# Fitting a minibinder to a Blattabacterium protein

How does a small helical protein grip a surface made partly of helices and partly of loops? Such a site mixes greasy side chains with polar groups, and every polar group the binder covers needs a partner to replace the water it loses. Our target is a nucleotide modification associated domain-containing protein from Blattabacterium cuenoti, possibly just one domain of it.

Target sequence: MNNISIHVVINNCKKLFKTKLKNYDMSWKYIDNYSIIDLIIAKTIRIINIQKKGFQIVKEETIENTYMDVINYIIIIMIKLNINDNDKISYHDIIYIYTQKLEKICNIIEHKSQFEYVSLNQMLKNLLYLKNNKNKILSHELEEMAFKILYITILLYLIFKSMNINEEKNYYCKLENEL

Starting binder, 75 residues: GLTEEEKEKKLAKEILERVKELLKIIRNSPKGSKESEEAIKELRKIAKEHPELAYLAFYALKDKEDKIAFRQAMQ

Backbone model:
């Protein structure tokens, strides 16, 4: 029994992102990035509060879905920072940018050989820093911080998923969700 | 003094080492023995009191049999 592959986590997030992209028709394009950060903060606090209730090995689909939502919202912020307001952006262009951001993270994690301490508290502190300092943060600084938070969040999801997967039952990847 | 993050990193390492010790007891003791049952109880207490660090400890375990024993203890 080994730790789950980063590619499993990435594929789960990508499948969810594609599903929601078709359903929402890019409505997030018109939502302020700091409003998206508030949603991410709320979801992060939800994970923290659920984990305070104790250790759970199986059937924590709510936590898994919350991680995937947070990851995808962080990437949406990064997509919005990389597109021109005047451009007609296609579904294909969005998926291309999405994929590039995740491939970058995947490469970093695959080339790490050492245990790295990460925590939900670190994630929350970085999010609160963005919220509390938005008047001082330039677009490129926001993208750099978003990338850092994305890395932390993906690693936390990977750690969570590795404990909660049954390798003999790999076919229980239900990613579609009523949220 | 140590920052809160430095305290948490230290605790994370201590929990990992304790988890390894408990799993060694569980794997080397007869099923249902007092030693095994006490070790399982302590492992469950760690997971209840420090759930995030228990996930991290599980992820950091390098021995496949340790991972199996950990999951079985949490049932």
């Amino acid at each position: 029994m080994n730790n789950i592959s980063i590619h499993v986590v990435i594929n789960n997030c990508k499948k969810l992102f594609k599903t929601k992209l078709k359903n929402y028709d890019m409505s997030w394009k018109y939502i302020d990035n700091y409003s998206i950060i508030d949603l991410i903060i709320a979801k992060t606090i939800r994970i923290i509060n659920i984990q305070k209730k104790g250790f759970q090995i199986v059937k924590e689909e709510t936590i898994e879905n919350t991680y995937m939502d947070v990851i995808n919202y962080i990437i949406i912020i990064m997509i919005k920072l990389n597109i021109n307001d005047n451009d007609k952006i296609s579904y294909h262009d969005i998926i291309y940018i999405y994929t590039q951001k995740l491939e970058k993270i995947c490469n970093i994690i695959e080339h790490k050989s050492q245990f790295e301490y990460v925590s939900l508290n670190q994630m929350l502190k970085n999010l609160l820093y963005l919220k509390n300092n938005k008047n001082k943060i330039l677009s490129h600084e926001l993208e750099e911080m978003a990338f850092k938070i994305l890395y932390i969040t993906i690693l936390l999801y990977l750690i969570f998923k590795s404990m909660n997967i049954n390798e003999e039952k790999n076919y229980y990847c239900k990613l579609e969700n009523e949220l | 003094g140590l920052t809160e993050e430095e305290k948490e990193k230290k605790l994370a390492k201590e929990i990992l080492e304790r988890v390894k010790e408990l799993l060694k007891i569980i794997r080397n003791s007869p099923k249902g023995s007092k030693e095994s049952e006490e070790a399982i109880k302590e492992l469950r207490k760690i997971a209840k009191e420090h759930p995030e660090l228990a996930y991290l400890a599980f992820y950091a375990l390098k021995d496949k049999e340790d991972k199996i024993a950990f999951r079985q203890a949490m049932q």

All structures and changes in binding described here come from a computer model, and none was observed in an experiment. Each mutant is made from the baseline, the best design so far, and compared with it.

## 1. Y55F/K64L

What happens if we remove a hydroxyl from the binder's third helix and a charge from its fourth?

Prediction: Y55F/K64L ranks far lower, so the baseline stands. Binder Tyr55 lies against the target's Phe55, Phe160 and Met163 and hydrogen bonds to Asn164, while binder Lys64 touches target Met1. The mutant cannot be placed reliably, leaving no new contacts to read. Losing a polar tip at 55 may matter, but we cannot separate the two swaps.

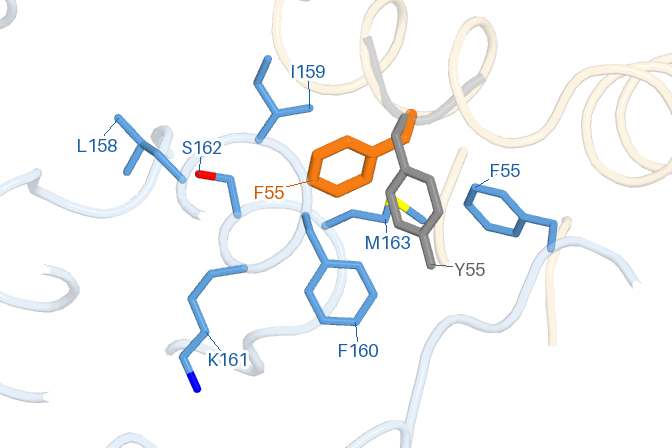
Y55F laid onto the earlier design's pose near target Phe55, Phe160 and Met163, with the old side chain gray, the new one orange and target residues blue. Only one of the repeated predictions is pictured each time, with dashes for its possible hydrogen bonds; some don't hold up in repeat predictions, and the text doesn't count them.

## 2. Y55R/L56S

Suppose binder position 55 becomes arginine and its neighbor shrinks to serine?

Prediction: Y55R/L56S ranks higher and becomes the baseline. Arg55 gives up the bond to target Asn164, keeps contact with Phe55 and Met163, and hydrogen bonds to the backbone of Gly54 and Phe55. Arginine plausibly suits this loop because its stem can lie against greasy groups while its tip donates to carbonyls. Ser56, like the leucine, touches target Phe115 and Tyr117.

Elsewhere, binder Leu53 gains target Tyr117, while binder Glu5 and Arg71 lose hydrogen bonds to Gln122 and the Ile165 backbone, respectively. The credit belongs to the pair of swaps.

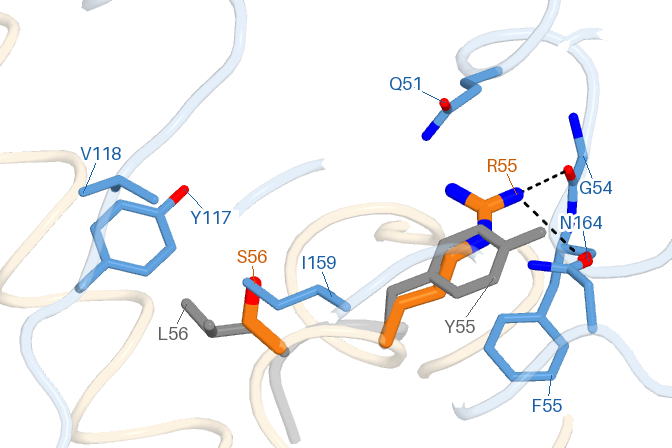
Y55R/L56S with target Gly54, Phe55, Tyr117 and Asn164.

## 3. F70K

Can lysine stand in for a ring on the binder's fourth helix?

Prediction: F70K ranks far lower and is discarded. Binder Phe70 rests against target Phe55 and Met163, whereas the mutant finds no dependable placement. A flexible, charged chain is probably a poor substitute for a flat face beside these nonpolar partners.

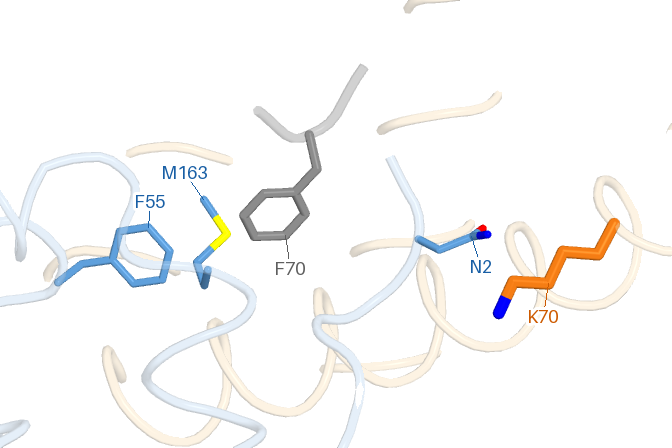
F70K laid onto the earlier design's pose, near target Phe55 and Met163.

## 4. K20E

Does reversing a charge on the binder's first helix matter?

Prediction: K20E ranks about level, and we keep the baseline. Neither lysine nor glutamate holds a lasting contact with the target, which likely explains the indifference.

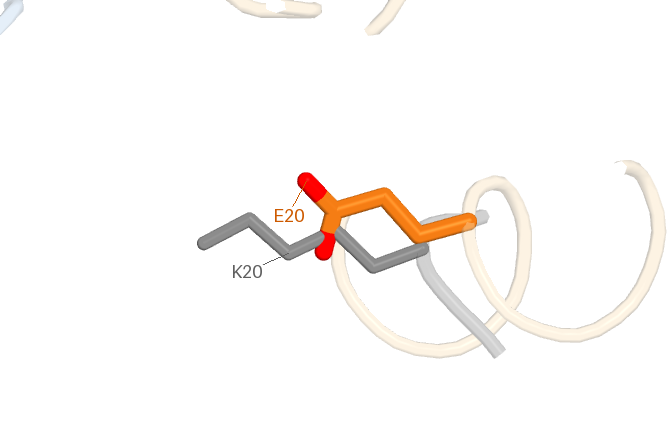
K20E, with no target residue near enough to draw.

## 5. A69I

What about adding nonpolar bulk next door to binder Phe70?

Prediction: The ranking hardly moves with A69I, so alanine stays. Neither side chain engages the target consistently. Consecutive residues in a helix point in different directions, so being next to an interface residue need not bring a partner within reach.

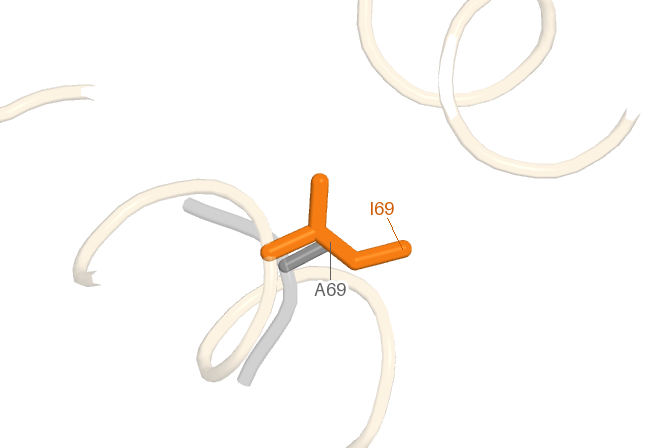
A69I, with no target residue in drawing range.

## 6. L53M

In the binder's third helix, what follows from trading branched leucine for unbranched methionine?

Prediction: L53M ranks higher, giving us a new baseline. Both side chains touch target Tyr117, and the changes appear around them. Binder Ala12, Lys13 and Leu16 all gain contact with target Phe115, while Ser56 loses it. One reading is that replacing leucine lets the first helix settle against that ring, so the benefit may be indirect.

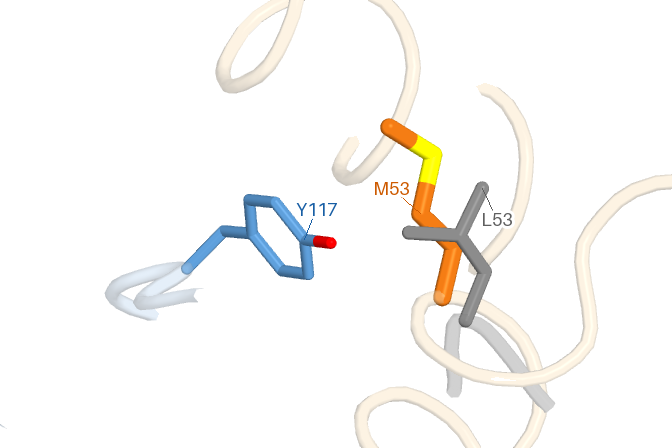
L53M beside target Tyr117.

## 7. M74L

And the opposite exchange, near the end of the binder's fourth helix?

Prediction: M74L ranks much the same and is not kept. Binder Met74 touches target Phe55, and its backbone hydrogen bonds to Gln56. Leucine retains the ring contact without that bond, suggesting that either greasy side chain serves here.

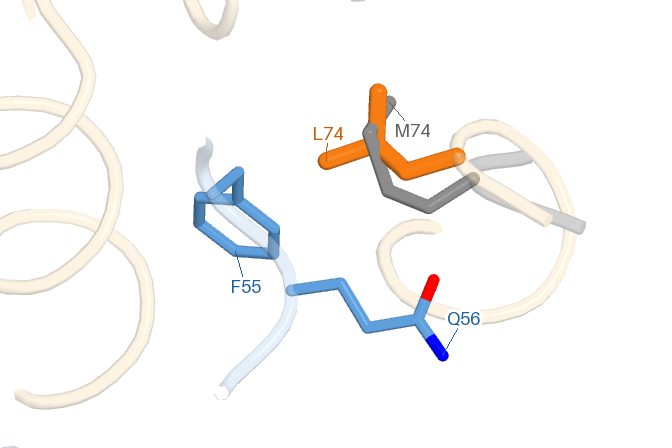
M74L with target Phe55 and Gln56.

## 8. K9E

What does an acid do at position 9 of the binder's first helix?

Prediction: K9E ranks neither higher nor lower, and the baseline holds. Lysine only grazes target Tyr117 and Gln122. Glutamate hydrogen bonds to the Tyr117 backbone, while binder Arg55 loses contact with target Met163. The new bond may do little more than replace one to water.

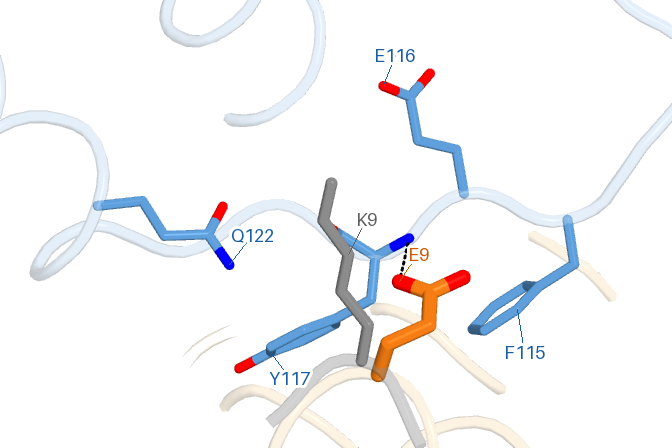
K9E near target Glu116, Tyr117 and Gln122.

## 9. A60Y

What if a small residue on the binder's third helix grows into tyrosine?

Prediction: A60Y ranks higher and is carried forward. Alanine reaches only target Phe115. Tyrosine spreads across Lys112, Phe115 and Glu116 and hydrogen bonds to the Glu116 backbone. A broad ring with a polar group seems well matched to this loop, covering surface that a methyl group cannot reach.

Binder Arg71 also gains target Met163, though binder Pro51 loses Gly54 and binder Tyr59 loses Ser162.

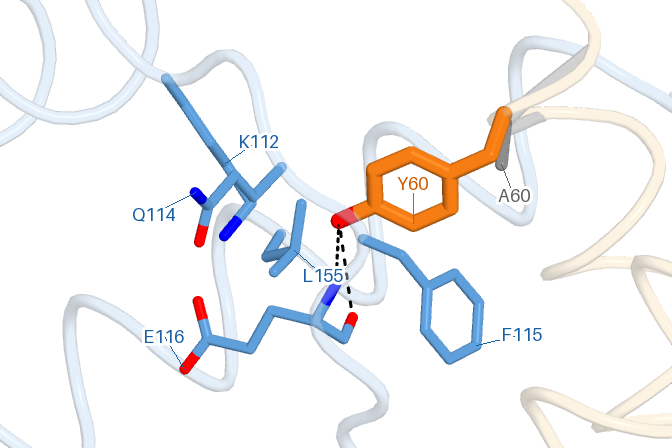
A60Y with target Lys112, Phe115 and Glu116.

## 10. M53P

How does proline fare near the start of the binder's third helix?

Prediction: M53P leaves the ranking essentially unchanged, so methionine remains. Proline still touches target Tyr117, although binder Pro51 and Ala54 lose target Phe55, and Arg55 loses its bond to the Gly54 backbone. Helices often accept proline in their first turn. Its tolerance here suggests that the earlier gain did not depend on methionine's sulfur or length.

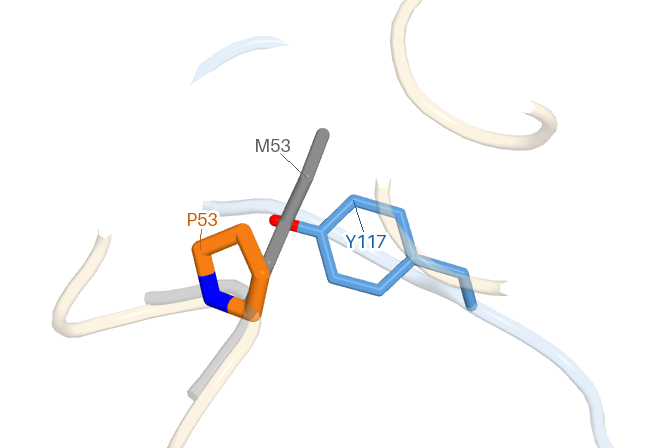
M53P beside target Tyr117.

## 11. E5D/K13Q

Now shorten an acid and neutralize a lysine, both on the binder's first helix. What do we expect?

Prediction: E5D/K13Q ranks alongside the baseline and is set aside. Glu5 only brushes target Gln122, whereas Asp5 forms a salt bridge with target Lys125. Gln13 touches target Phe115 as lysine does. Salt bridges at an interface's rim often add little because water competes, though these swaps could also offset each other.

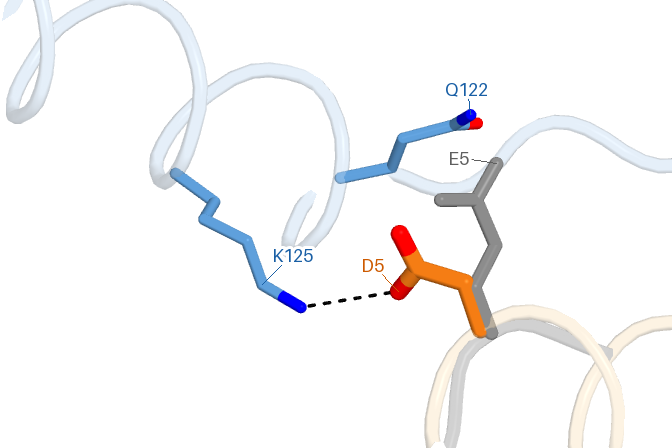
E5D near target Gln122 and Lys125.

## 12. N28S/K64P

What comes of serine in the binder's first helix together with proline in its fourth?

Prediction: With N28S/K64P the ranking is about the same, and neither swap is kept. Position 28 has no persistent target contact either way. Lys64 touches target Met1, while Pro64 merely skims Asn2, and binder Arg55 loses target Met163. Lysine thus looks dispensable at 64, although this does not tell us how leucine alone would behave.

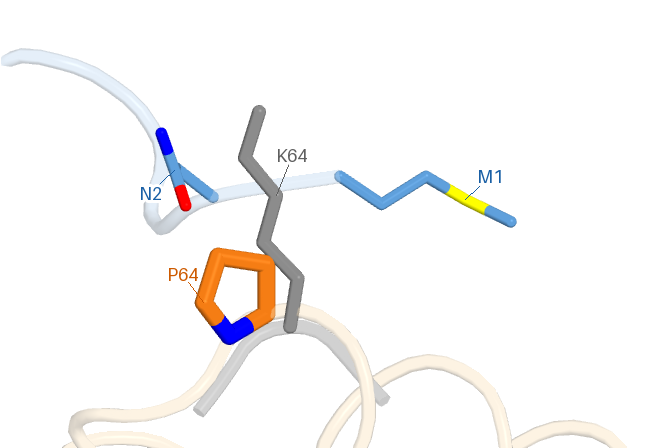
K64P near target Met1 and Asn2.

## 13. Y60W

What would a larger ring do at binder position 60?

Prediction: Y60W ranks on a par with the baseline, which keeps tyrosine. Tryptophan preserves the contacts with target Lys112, Phe115 and Glu116, including the backbone hydrogen bond, and adds Gln114. Binder Arg55 loses target Met163. Both rings can donate a hydrogen bond, and that shared chemistry seems to count more than extra size.

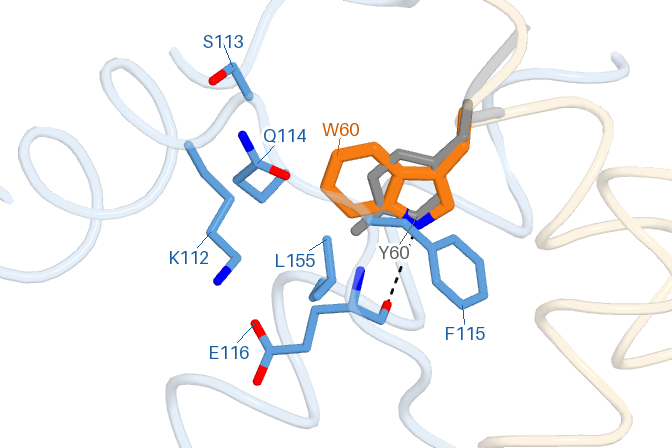
Y60W with target Lys112, Gln114, Phe115 and Glu116.

## 14. Y59Q

Can glutamine replace the neighboring tyrosine on the binder's third helix?

Prediction: Y59Q ranks far lower, so tyrosine stays. Binder Tyr59 nestles against target Asn3, Leu155, Leu158 and Ile159, and its backbone hydrogen bonds to Asn3. Glutamine keeps Leu158 and Ile159 and adds Ser162, but loses Asn3 and Leu155. A slim polar chain probably fills this greasy patch poorly.

Other contacts rearrange too. Binder Tyr60, for example, gains a bond to the target's Ser113 backbone but loses Lys112, and binder Glu52 slips off Leu120.

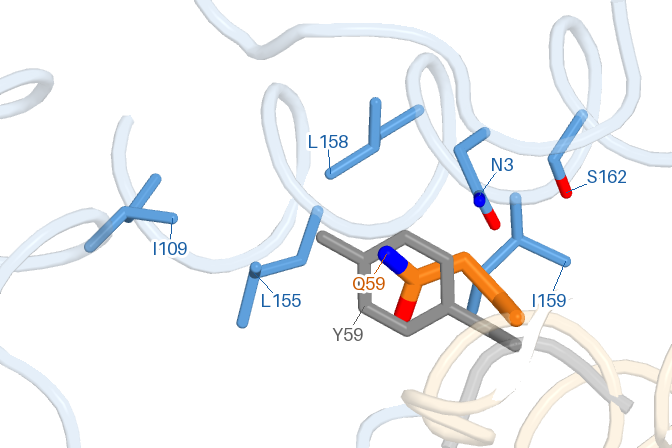
Y59Q among target Asn3, Leu155, Leu158 and Ile159.

## 15. Y59R

How about arginine, with its longer reach, at the same position?

Prediction: Y59R also ranks far lower and is dropped. Like glutamine, it touches target Leu158, Ile159 and Ser162 but loses Asn3 and Leu155. Binder Tyr60 loses its packing with target Lys112 and Glu116, while binder Arg71 gains Asn166. Together, these mutants suggest that length cannot replace the ring's broad nonpolar face.

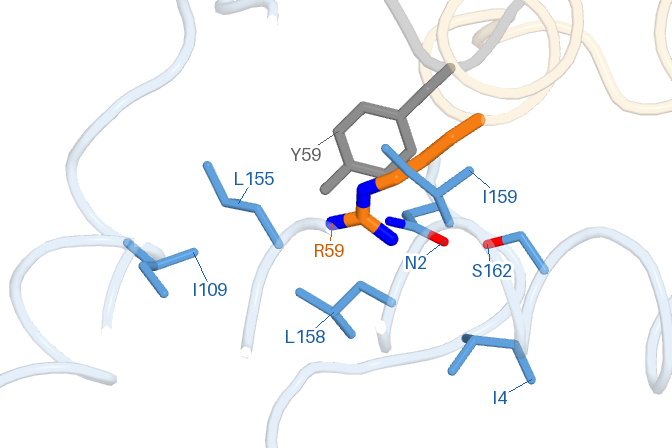
Y59R near target Leu155, Leu158, Ile159 and Ser162.

## 16. F70I

What if binder position 70 stays hydrophobic but loses its ring?

Prediction: F70I ranks far lower, and the baseline is retained. Phe70 meets target Phe55, but isoleucine keeps no regular target contact and the binder shifts. Binder Ala47 and Pro51 also lose Phe55, and Glu52 loses Leu120, despite new contacts from Tyr59 to target Ser162 and from Tyr60 to the Ser113 backbone. Since lysine and isoleucine both fare badly, the ring's shape and reach likely matter beyond greasiness alone.

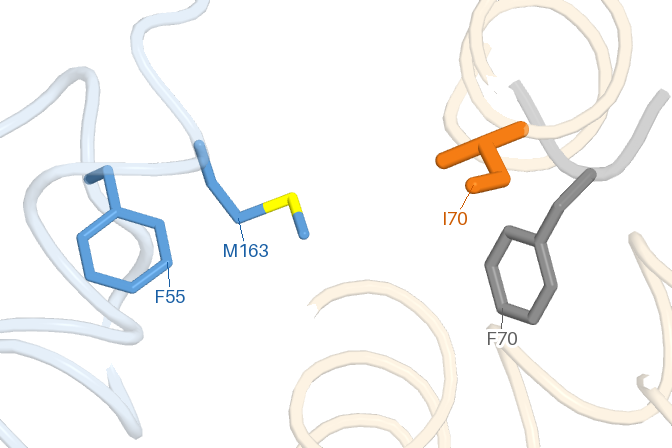
F70I near target Phe55 and Met163.

## What does this target want?

The best design carries L53M/Y55R/L56S/A60Y. It ranks far higher than the start in predicted binding, and its interface is modelled with confidence.

Final binder: GLTEEEKEKKLAKEILERVKELLKIIRNSPKGSKESEEAIKELRKIAKEHPEMARSAFYYLKDKEDKIAFRQAMQ

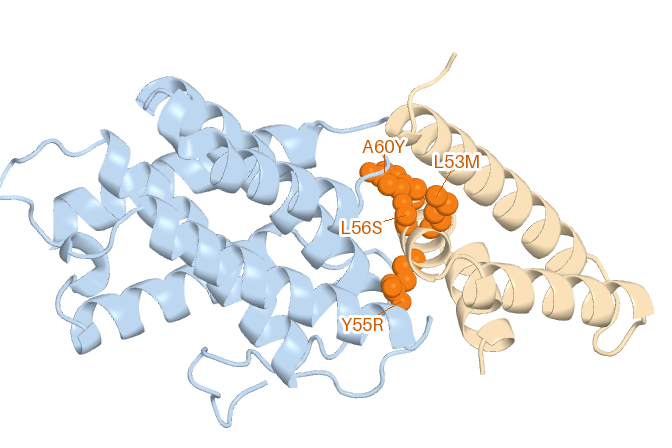
The whole final complex, with the target pale blue, the binder pale orange and side chains that differ from the start as orange spheres.

The predictions favor three aromatic anchors on the binder: Tyr59 against target Leu155, Leu158 and Ile159; Phe70 against target Phe55; and tyrosine or tryptophan at 60, bonding to the target's Glu116 backbone. They also favor Arg55, as tested with Ser56, which in the final model bonds to the backbone of target Gln51, Gly54 and Phe55. Methionine or proline suits binder position 53, beside target Tyr117, while the first helix covers that ring and Phe115.

Avoid glutamine or arginine at binder position 59, lysine or isoleucine at 70, and the Y55F/K64L pair. New polar contacts at the rim and swaps away from the interface bring no clear predicted gain.